Reading the interface between a minibinder and bacterioferritin

Bacterioferritin is a bacterial protein that assembles into a hollow shell for storing iron. The site considered here is a mostly helical stretch near the end of its chain.

The target sequence is: MAKTTKTLENLQKALSMELAAVNQYLLHILTVESWGLDKLADKMRAEMLEELGHAEAYARRMVFLGGSPSLKAAKVPTASKTLKAMFEADLVDEKDAVKFYATAARVADEAQDIGTRDLFERTALDEEGHMTWLKLQLSLLERMGEPTFVSMQINQTGAED

The starting design, a 63-residue minibinder, is: SVSDEYVDYAFKSARKILEEGLGETFSEEEKEVIKSWFRYILRKGDYPEENVQLLEQVIEELS

The two are predicted to dock like this:
């Protein structure tokens, strides 16, 4: 493909966003573990690993297209002081990712790069699943209140005693 | 075992759901989370029959 430059730019941006998401989830995992919320930490670890898989797929696609991936994360993660702030920040990031991947898929399609289009579209669907889960957490947090929400997260996945 | 405080949150939540008629206001996903939580509480202890029936009644209503 003589004109793959924009698609490579979009793949690099996507890779950098996914690495930032990996780093952010890791920081949130450690934070919620320190609060004793092991069930939540396990779920966040699964989400982090999925984001890492997305990063790998984007990097592999860049190499296939003759690009040289940079493994620099798009931003530095920040600690959240509350569960609400944590979920809200993550939801904003997921919404931004979905919006960007939709645009990037359209650009890849216009370049007749079906493989890259498919990758962006499939990853967007994964991010919508993450958004759905985050919206559920925020809804439960609001409906039940934080002390009750916290009690719901304790000891359902491995520390049953 | 689950701490007495966390068990108490479950019983208080179940009473509120029944007394305020909140069951139909939850999404299907929220209902599944709440039912799983109450089933977990029931598995982890022996409680007065009134409290067991309270959780079971909410589970049935959310089903």
């Amino acid at each position: 493909m003589a004109k793959t430059t924009k698609t490579l730019e979009n793949l690099q941006k996507a890779l950098s966003m996914e690495l930032a998401a990996v780093n952010q989830y890791l920081l949130h995992i450690l934070t919620v573990e320190s609060w004793g919320l092991d069930k939540l930490a396990d779920k966040m670890r699964a989400e982090m690993l999925e984001e890492l898989g997305h990063a790998e797929a984007y990097a592999r696609r860049m190499v296939f297209l003759g690009g040289s991936p940079s493994l620099k994360a798009a931003k530095v993660p920040t600690a959240s002081k509350t569960l609400k702030a944590m979920f809200e920040a993550d939801l904003v990031d997921e919404k931004d990712a979905v919006k960007f991947y939709a645009t990037a898929a359209r650009v890849a399609d216009e370049a007749q790069d079906i493989g890259t289009r498919d990758l962006f579209e499939r990853t967007a669907l994964d991010e919508e699943g993450h958004m759905t889960w985050l919206k559920l957490q925020l809804s439960l947090l609001e409906r039940m209140g934080e002390p009750t929400f916290v009690s719901m997260q304790i000891n359902q996945t491995g520390a049953e005693d | 075992s689950v701490s007495d405080e966390y068990v108490d949150y479950a019983f208080k939540s179940a009473r509120k759901i029944l007394e305020e008629g909140l069951g139909e206001t939850f999404s299907e996903e929220e209902k599944e989370v709440i039912k799983s939580w109450f089933r977990y509480i029931l598995r982890k202890g022996d409680y007065p029959e009134e409290n067991v029936q309270l959780l079971e009644q909410v589970i049935e209503e959310l089903s």

All structures and outcomes here are computed, not measured, with each mutation's effect on binding inferred from how well the interface rates in a predicted complex. Each variant is made from the best design so far, called the reference, and compared with it. In what follows, residues numbered above 100 belong to the target and the rest to the binder.

What does F26I, in a loop of the binder, do to the starting design? The variant underperforms badly in silico. F26 lies against target R143, but with isoleucine the binder can no longer be placed reliably. A flat aromatic ring probably suits the arginine better than a short, branched side chain does.

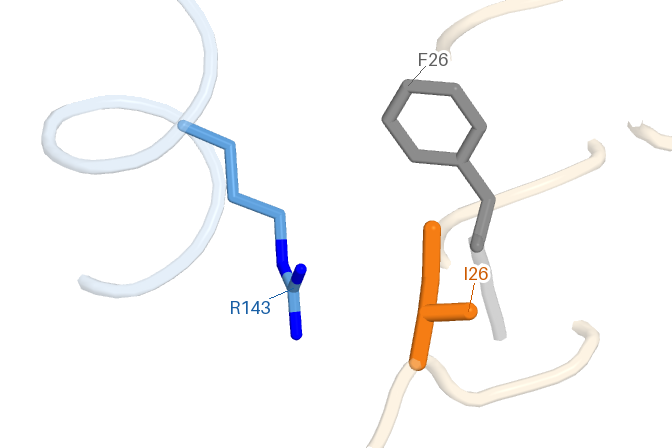
F26I beside target R143, with the old side chain gray, the new one orange and the target's residues blue. Each close-up shows one of several predicted models, with close polar atoms joined by dashes; the text goes by what most predictions agree on, which may be fewer bonds.

How does Y6D, in the first helix, fare? It outperforms the starting design in silico and becomes the reference. The tyrosine rests against target S151 and I154, whereas aspartate keeps the I154 contact and forms a hydrogen bond to S151. A compact carboxylate is a good acceptor for a serine hydroxyl, which may explain the gain.

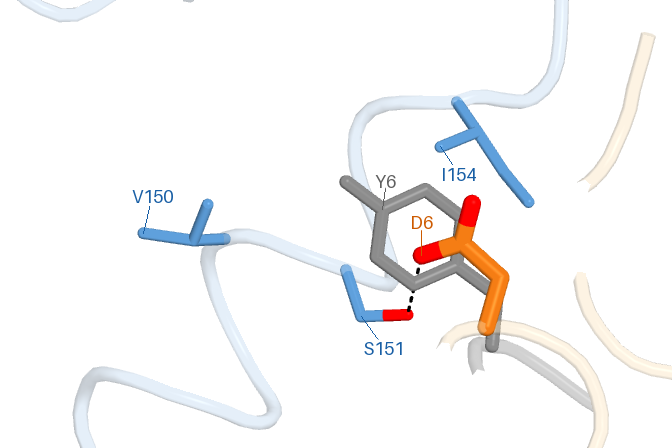
Y6D with target V150, S151 and I154.

What if T25W in the loop is paired with S36Q in the second helix? The pair falls far below the reference in silico. T25 hydrogen-bonds to target R143, including through backbone, and S36 hydrogen-bonds to target N155. The variant has no dependable predicted placement. Larger side chains may disrupt these short polar links, though either mutation could be responsible.

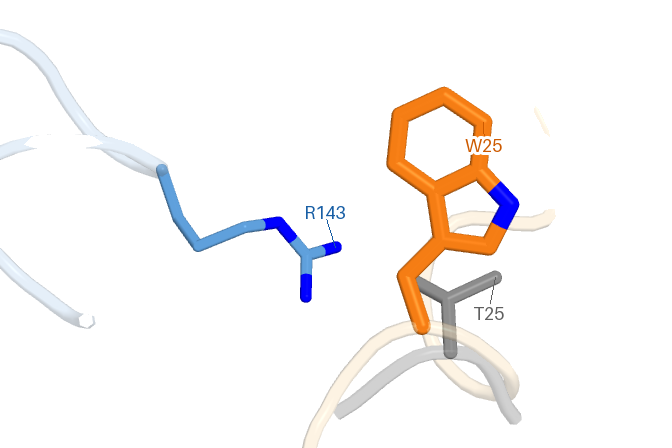
T25W near target R143, overlaid on the earlier design's pose.

What comes of Y40D, farther along the second helix? It underperforms by a wide margin in silico. In the reference, Y40 leans on target I154 and N155, and without it the modelled complex is uncertain. Aspartate likely lacks the reach and broad surface of the ring, so the substitution that helps at position 6 does not transfer here.

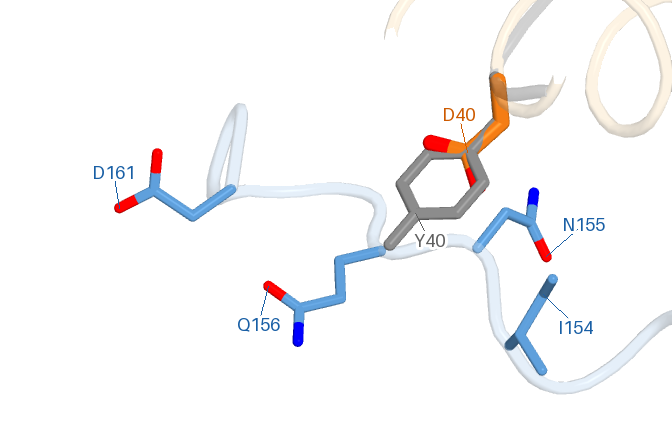
Y40D on the earlier design's pose, with target I154, N155, Q156 and D161.

How do E29M and W37F, both in the second helix, behave together? They greatly underperform in silico. E29 touches target L136, while W37 covers target T148 and M152. The variant cannot be positioned with confidence. Phenylalanine may cover too little of that largely nonpolar patch, but its effect cannot be separated from that of E29M.

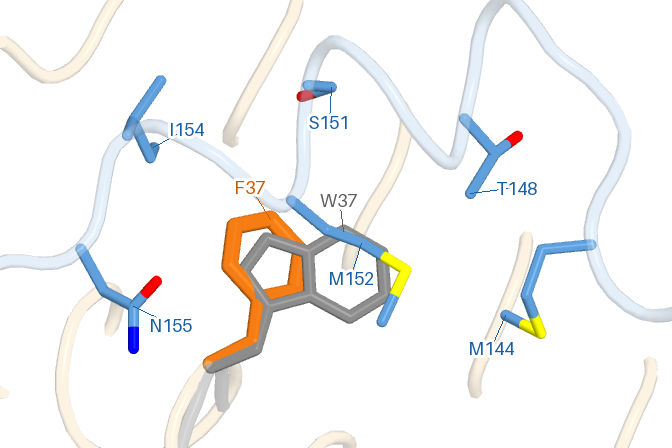
W37F on the earlier design's pose, with target residues including T148 and M152.

What about L22F in the loop with E30L in the second helix? The computed result is a steep drop. L22 only grazes target R143, while E30 hydrogen-bonds to target S139 and lies against L140. No trustworthy arrangement emerges for the variant. A leucine side chain cannot make that hydrogen bond, although added bulk at position 22 could also contribute.

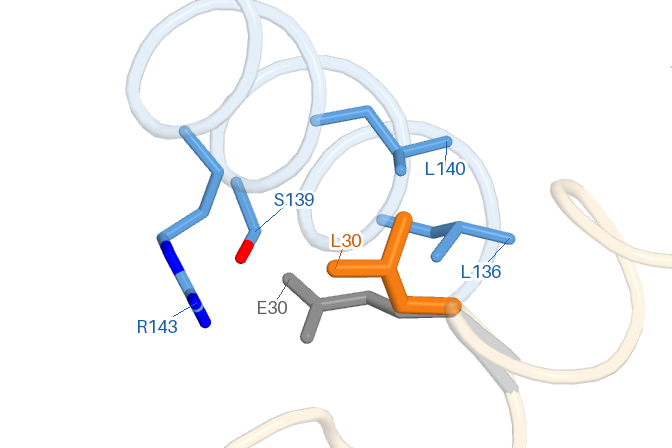
E30L on the earlier design's pose, with target L136, S139, L140 and R143.

Where does D6N, back in the first helix, leave the design? It underperforms the reference in silico. Asparagine keeps the hydrogen bond to target S151 but loses the I154 contact, and elsewhere binder F26 loses its contact with target M144. A hydrogen bond alone is apparently not the whole benefit of aspartate, whose charge or precise fit may also matter.

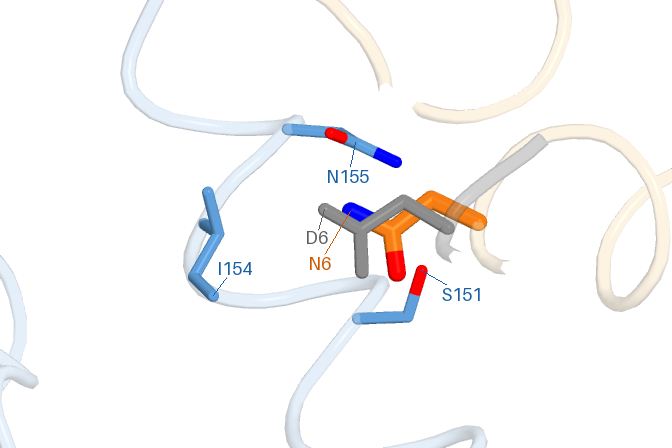
D6N with target S151, I154 and N155.

What happens with E30R, a charge reversal in the second helix? This variant trails far behind in silico. Glutamate engages target S139 and L140, whereas arginine leaves the binder's position unresolved. Target R143 is close by, so a longer, positive side chain plausibly brings repulsion while removing a good hydrogen-bond acceptor.

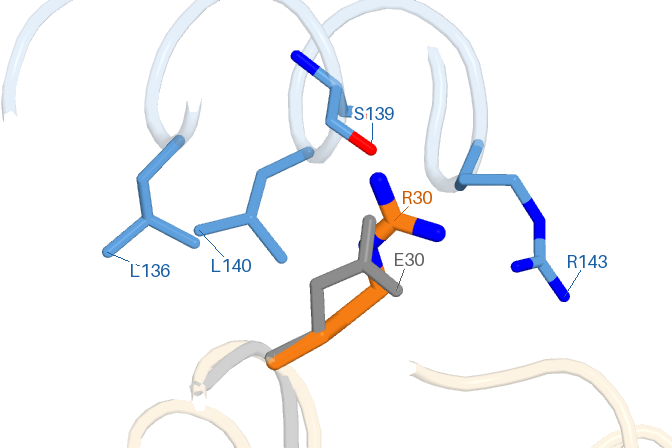
E30R on the earlier design's pose, with target L136, S139, L140 and R143.

How does the second helix respond to W37A with Y40N? The design underperforms severely in silico. The mutations remove the rings that meet target T148 and M152, and I154 and N155, respectively, and no convincing complex is predicted. Lost packing surface is the likely cause, with each mutation's share unknown.

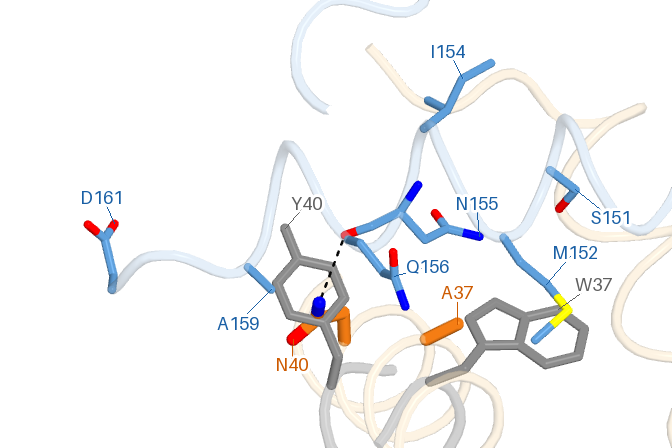
W37A and Y40N with target residues including M152, I154 and N155.

What is the effect of F26E in the loop plus V33I in the second helix? Together they fare much worse than the reference in silico. F26 sits against target R143 and M144, and V33 against target L140, but the variant's contacts cannot be read reliably. Glutamate could in principle pair with arginine, yet nothing here suggests it replaces the ring. V33I may also contribute.

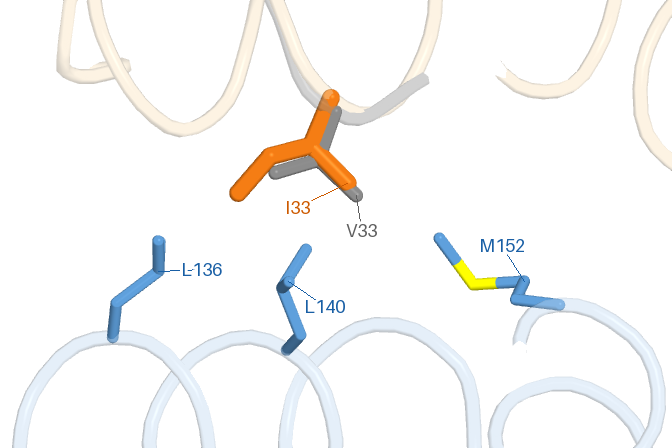
V33I on the earlier design's pose, with target L136, L140 and M152.

What if neighbors in the second helix change together, as S36H and W37M? The variant heavily underperforms in silico. S36 supplies a hydrogen bond to target N155, and W37 packing against T148 and M152. With both replaced, the predicted placement is doubtful. Histidine may crowd the serine's spot, or flexible methionine may be a poor substitute for a rigid ring.

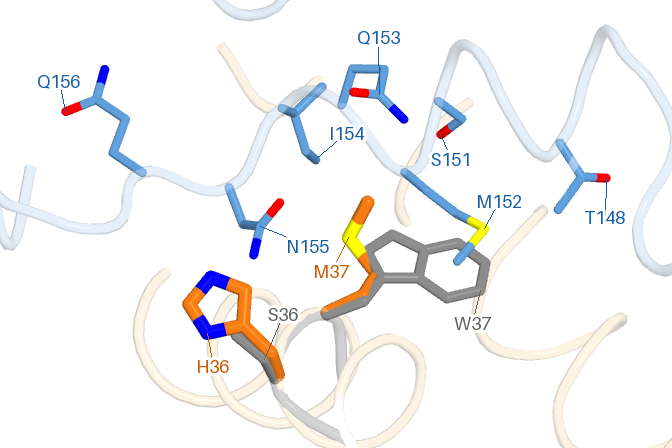
W37M and S36H on the earlier design's pose, with target residues including T148, M152 and N155.

How does F26I fare now that the reference carries Y6D? It again underperforms sharply in silico. Here the loop's phenylalanine touches target M144 as well as R143, and isoleucine once more leaves the complex ill defined. The same result in both backgrounds strengthens the inference that the ring's shape matters.

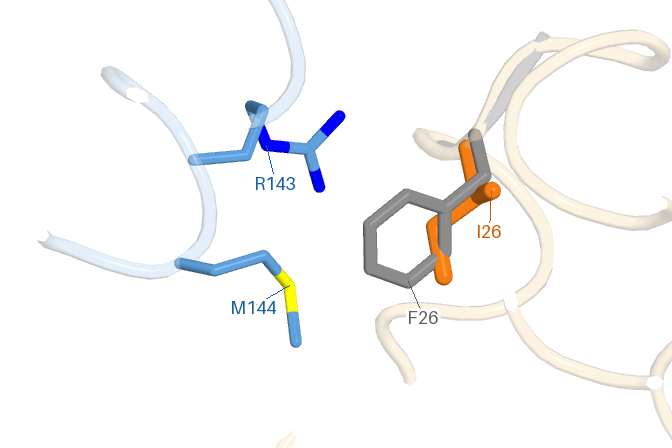
F26I on the earlier design's pose, with target R143 and M144.

What does D6Q do in the first helix? It lands far below the reference in silico. Glutamine still touches target I154 but loses the hydrogen bond to S151, perhaps because its extra length carries the amide past the serine. Aspartate is the only residue tried here that combines that bond with the I154 contact.

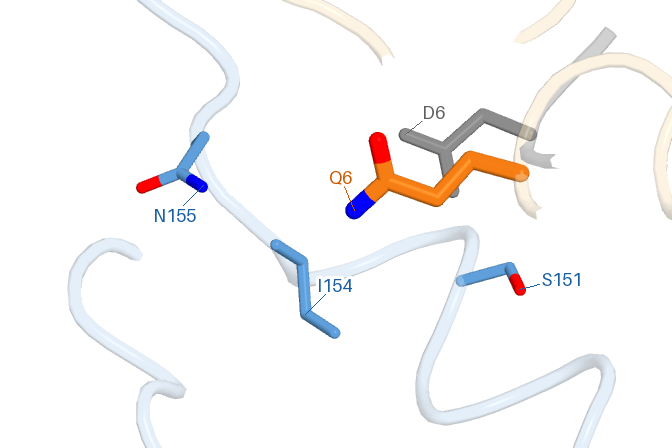
D6Q with target S151, I154 and N155.

What follows from W37Y alone, in the second helix? It underperforms drastically in silico. The tryptophan spans target T148 and M152, while tyrosine gives no credible bound arrangement. This variant isolates position 37 and suggests that being aromatic is not enough, since the patch seems to favor the larger fused ring.

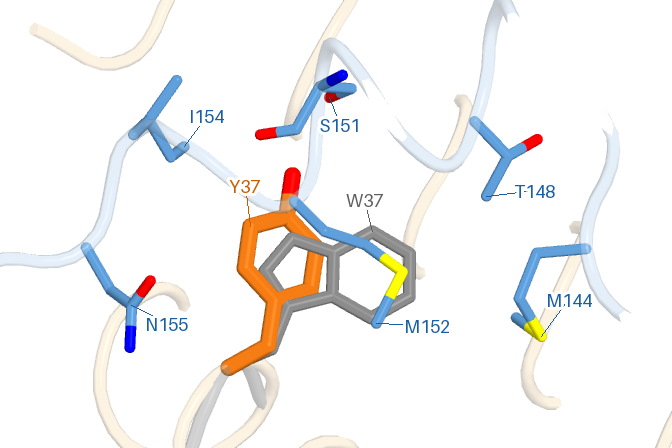
W37Y on the earlier design's pose, with target residues including T148 and M152.

And V33L, one turn earlier in that helix? The predicted loss is large. Valine nestles against target L140, but with leucine the model cannot settle where the binder goes. Both side chains are hydrophobic, so the difficulty is probably size or shape in a closely fitted spot.

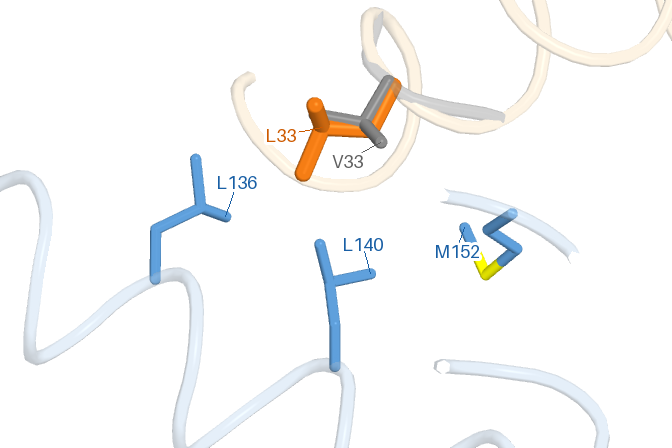
V33L on the earlier design's pose, with target L136, L140 and M152.

What do K44H in the second helix and V58T in the third do together? They outperform the reference in silico, and both are carried forward with Y6D. K44 only brushes target E160 and D161, and H44 makes no consistent target contact. Neither valine nor threonine at position 58 does so either. The contacts do not explain the gain, and neither mutation can be credited alone.

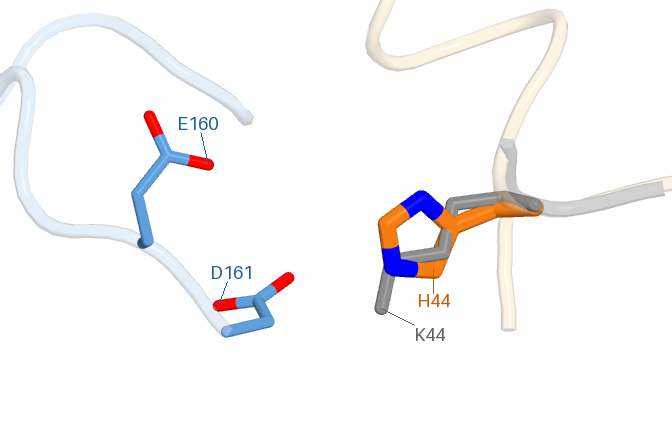
K44H with target E160 and D161.

How does K16R, in the first helix, compare with this new reference? It performs about the same in silico and is not kept. Lysine has no persistent contact with the target, whereas arginine hydrogen-bonds to the backbone of target R143. An added hydrogen bond need not improve a design, possibly because ordering a long side chain and displacing water have costs.

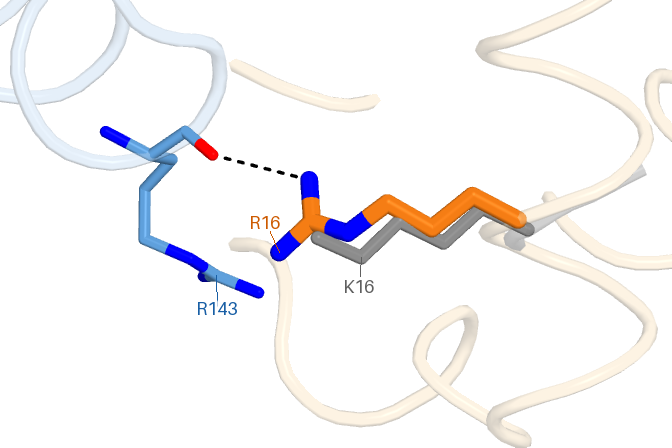
K16R with target R143.

What happens when the loop takes T25Q and F26E? The variant strongly underperforms in silico. T25 hydrogen-bonds to target R143 while F26 rests on R143 and M144, and replacing both leaves the docking uncertain. The effects cannot be separated, but the result fits a preference for a small polar residue beside an aromatic ring.

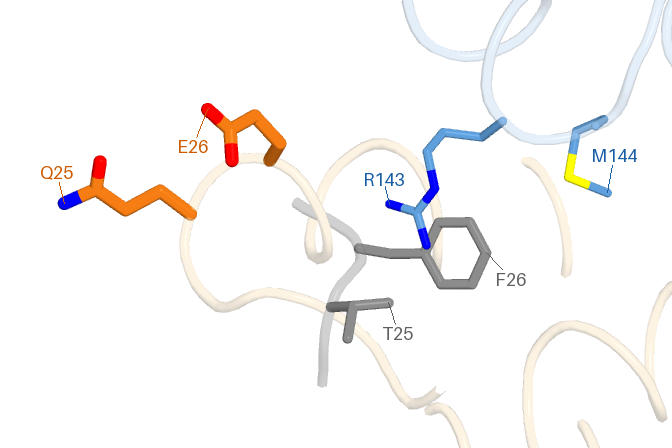
F26E and T25Q on the earlier design's pose, with target R143 and M144.

What does I34K bring to the second helix? It causes a major decline in silico. I34 makes only glancing contact with target L140, M144 and M152, yet with lysine no reliable complex is predicted. A charge is probably unwelcome among these nonpolar residues, and it might also disturb the binder's own packing.

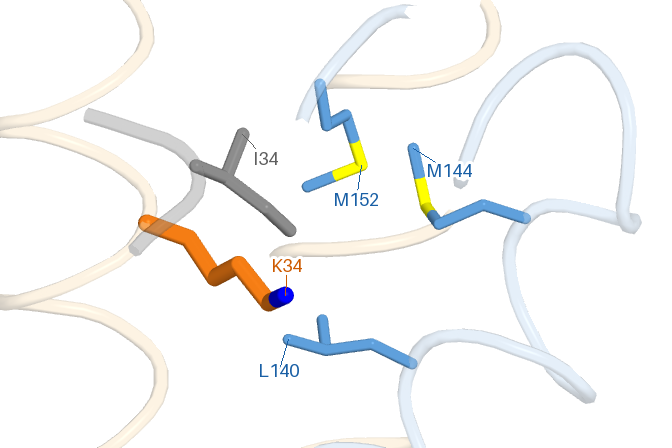
I34K on the earlier design's pose, with target L140, M144 and M152.

The best design overall carries Y6D, K44H and V58T. It far outperforms the starting design in silico, and its interface is predicted with confidence.

Its sequence is: SVSDEDVDYAFKSARKILEEGLGETFSEEEKEVIKSWFRYILRHGDYPEENVQLLEQTIEELS

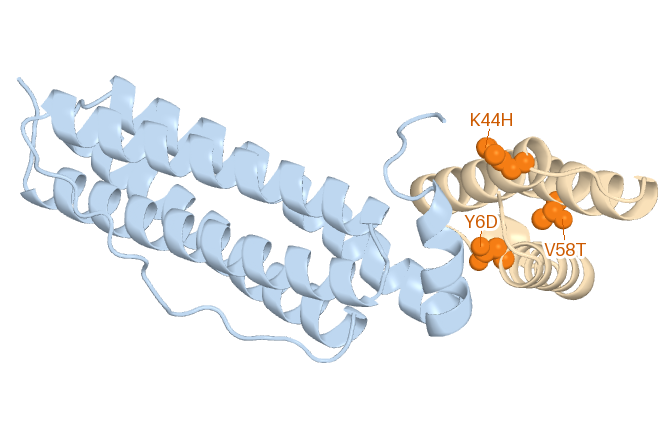
The whole final complex, with the target pale blue, the binder pale orange and side chains that differ from the start as orange spheres.

What, then, does this target want from a binder? Along the second helix, the predictions favor closely fitted packing: compact V33 against target L140, broad W37 over T148 and M152, and Y40 against I154 and N155, with a hydrogen bond to D161 in the final model. Polar residues flank these. E29 touches target L136, S36 hydrogen-bonds to N155, and acidic E30 hydrogen-bonds to S139 and forms a salt bridge with R143.

In the loop, the predictions favor small, polar T25 and aromatic F26 around target R143. In the first helix they favor a short acid, D6, at target S151 and I154. Binder Y9 also lies against target P147, T148 and S151, and binder V2 against I154, though no variant tests them. H44 and T58 are favored as a pair, for reasons the contacts leave open.

The predictions disfavor replacing the rings at positions 26, 37 and 40, enlarging position 33, exchanging the acid at position 6 for an amide, and putting a positive charge at position 30 or 34. Even a conservative-looking mutation can carry a large predicted cost at this interface.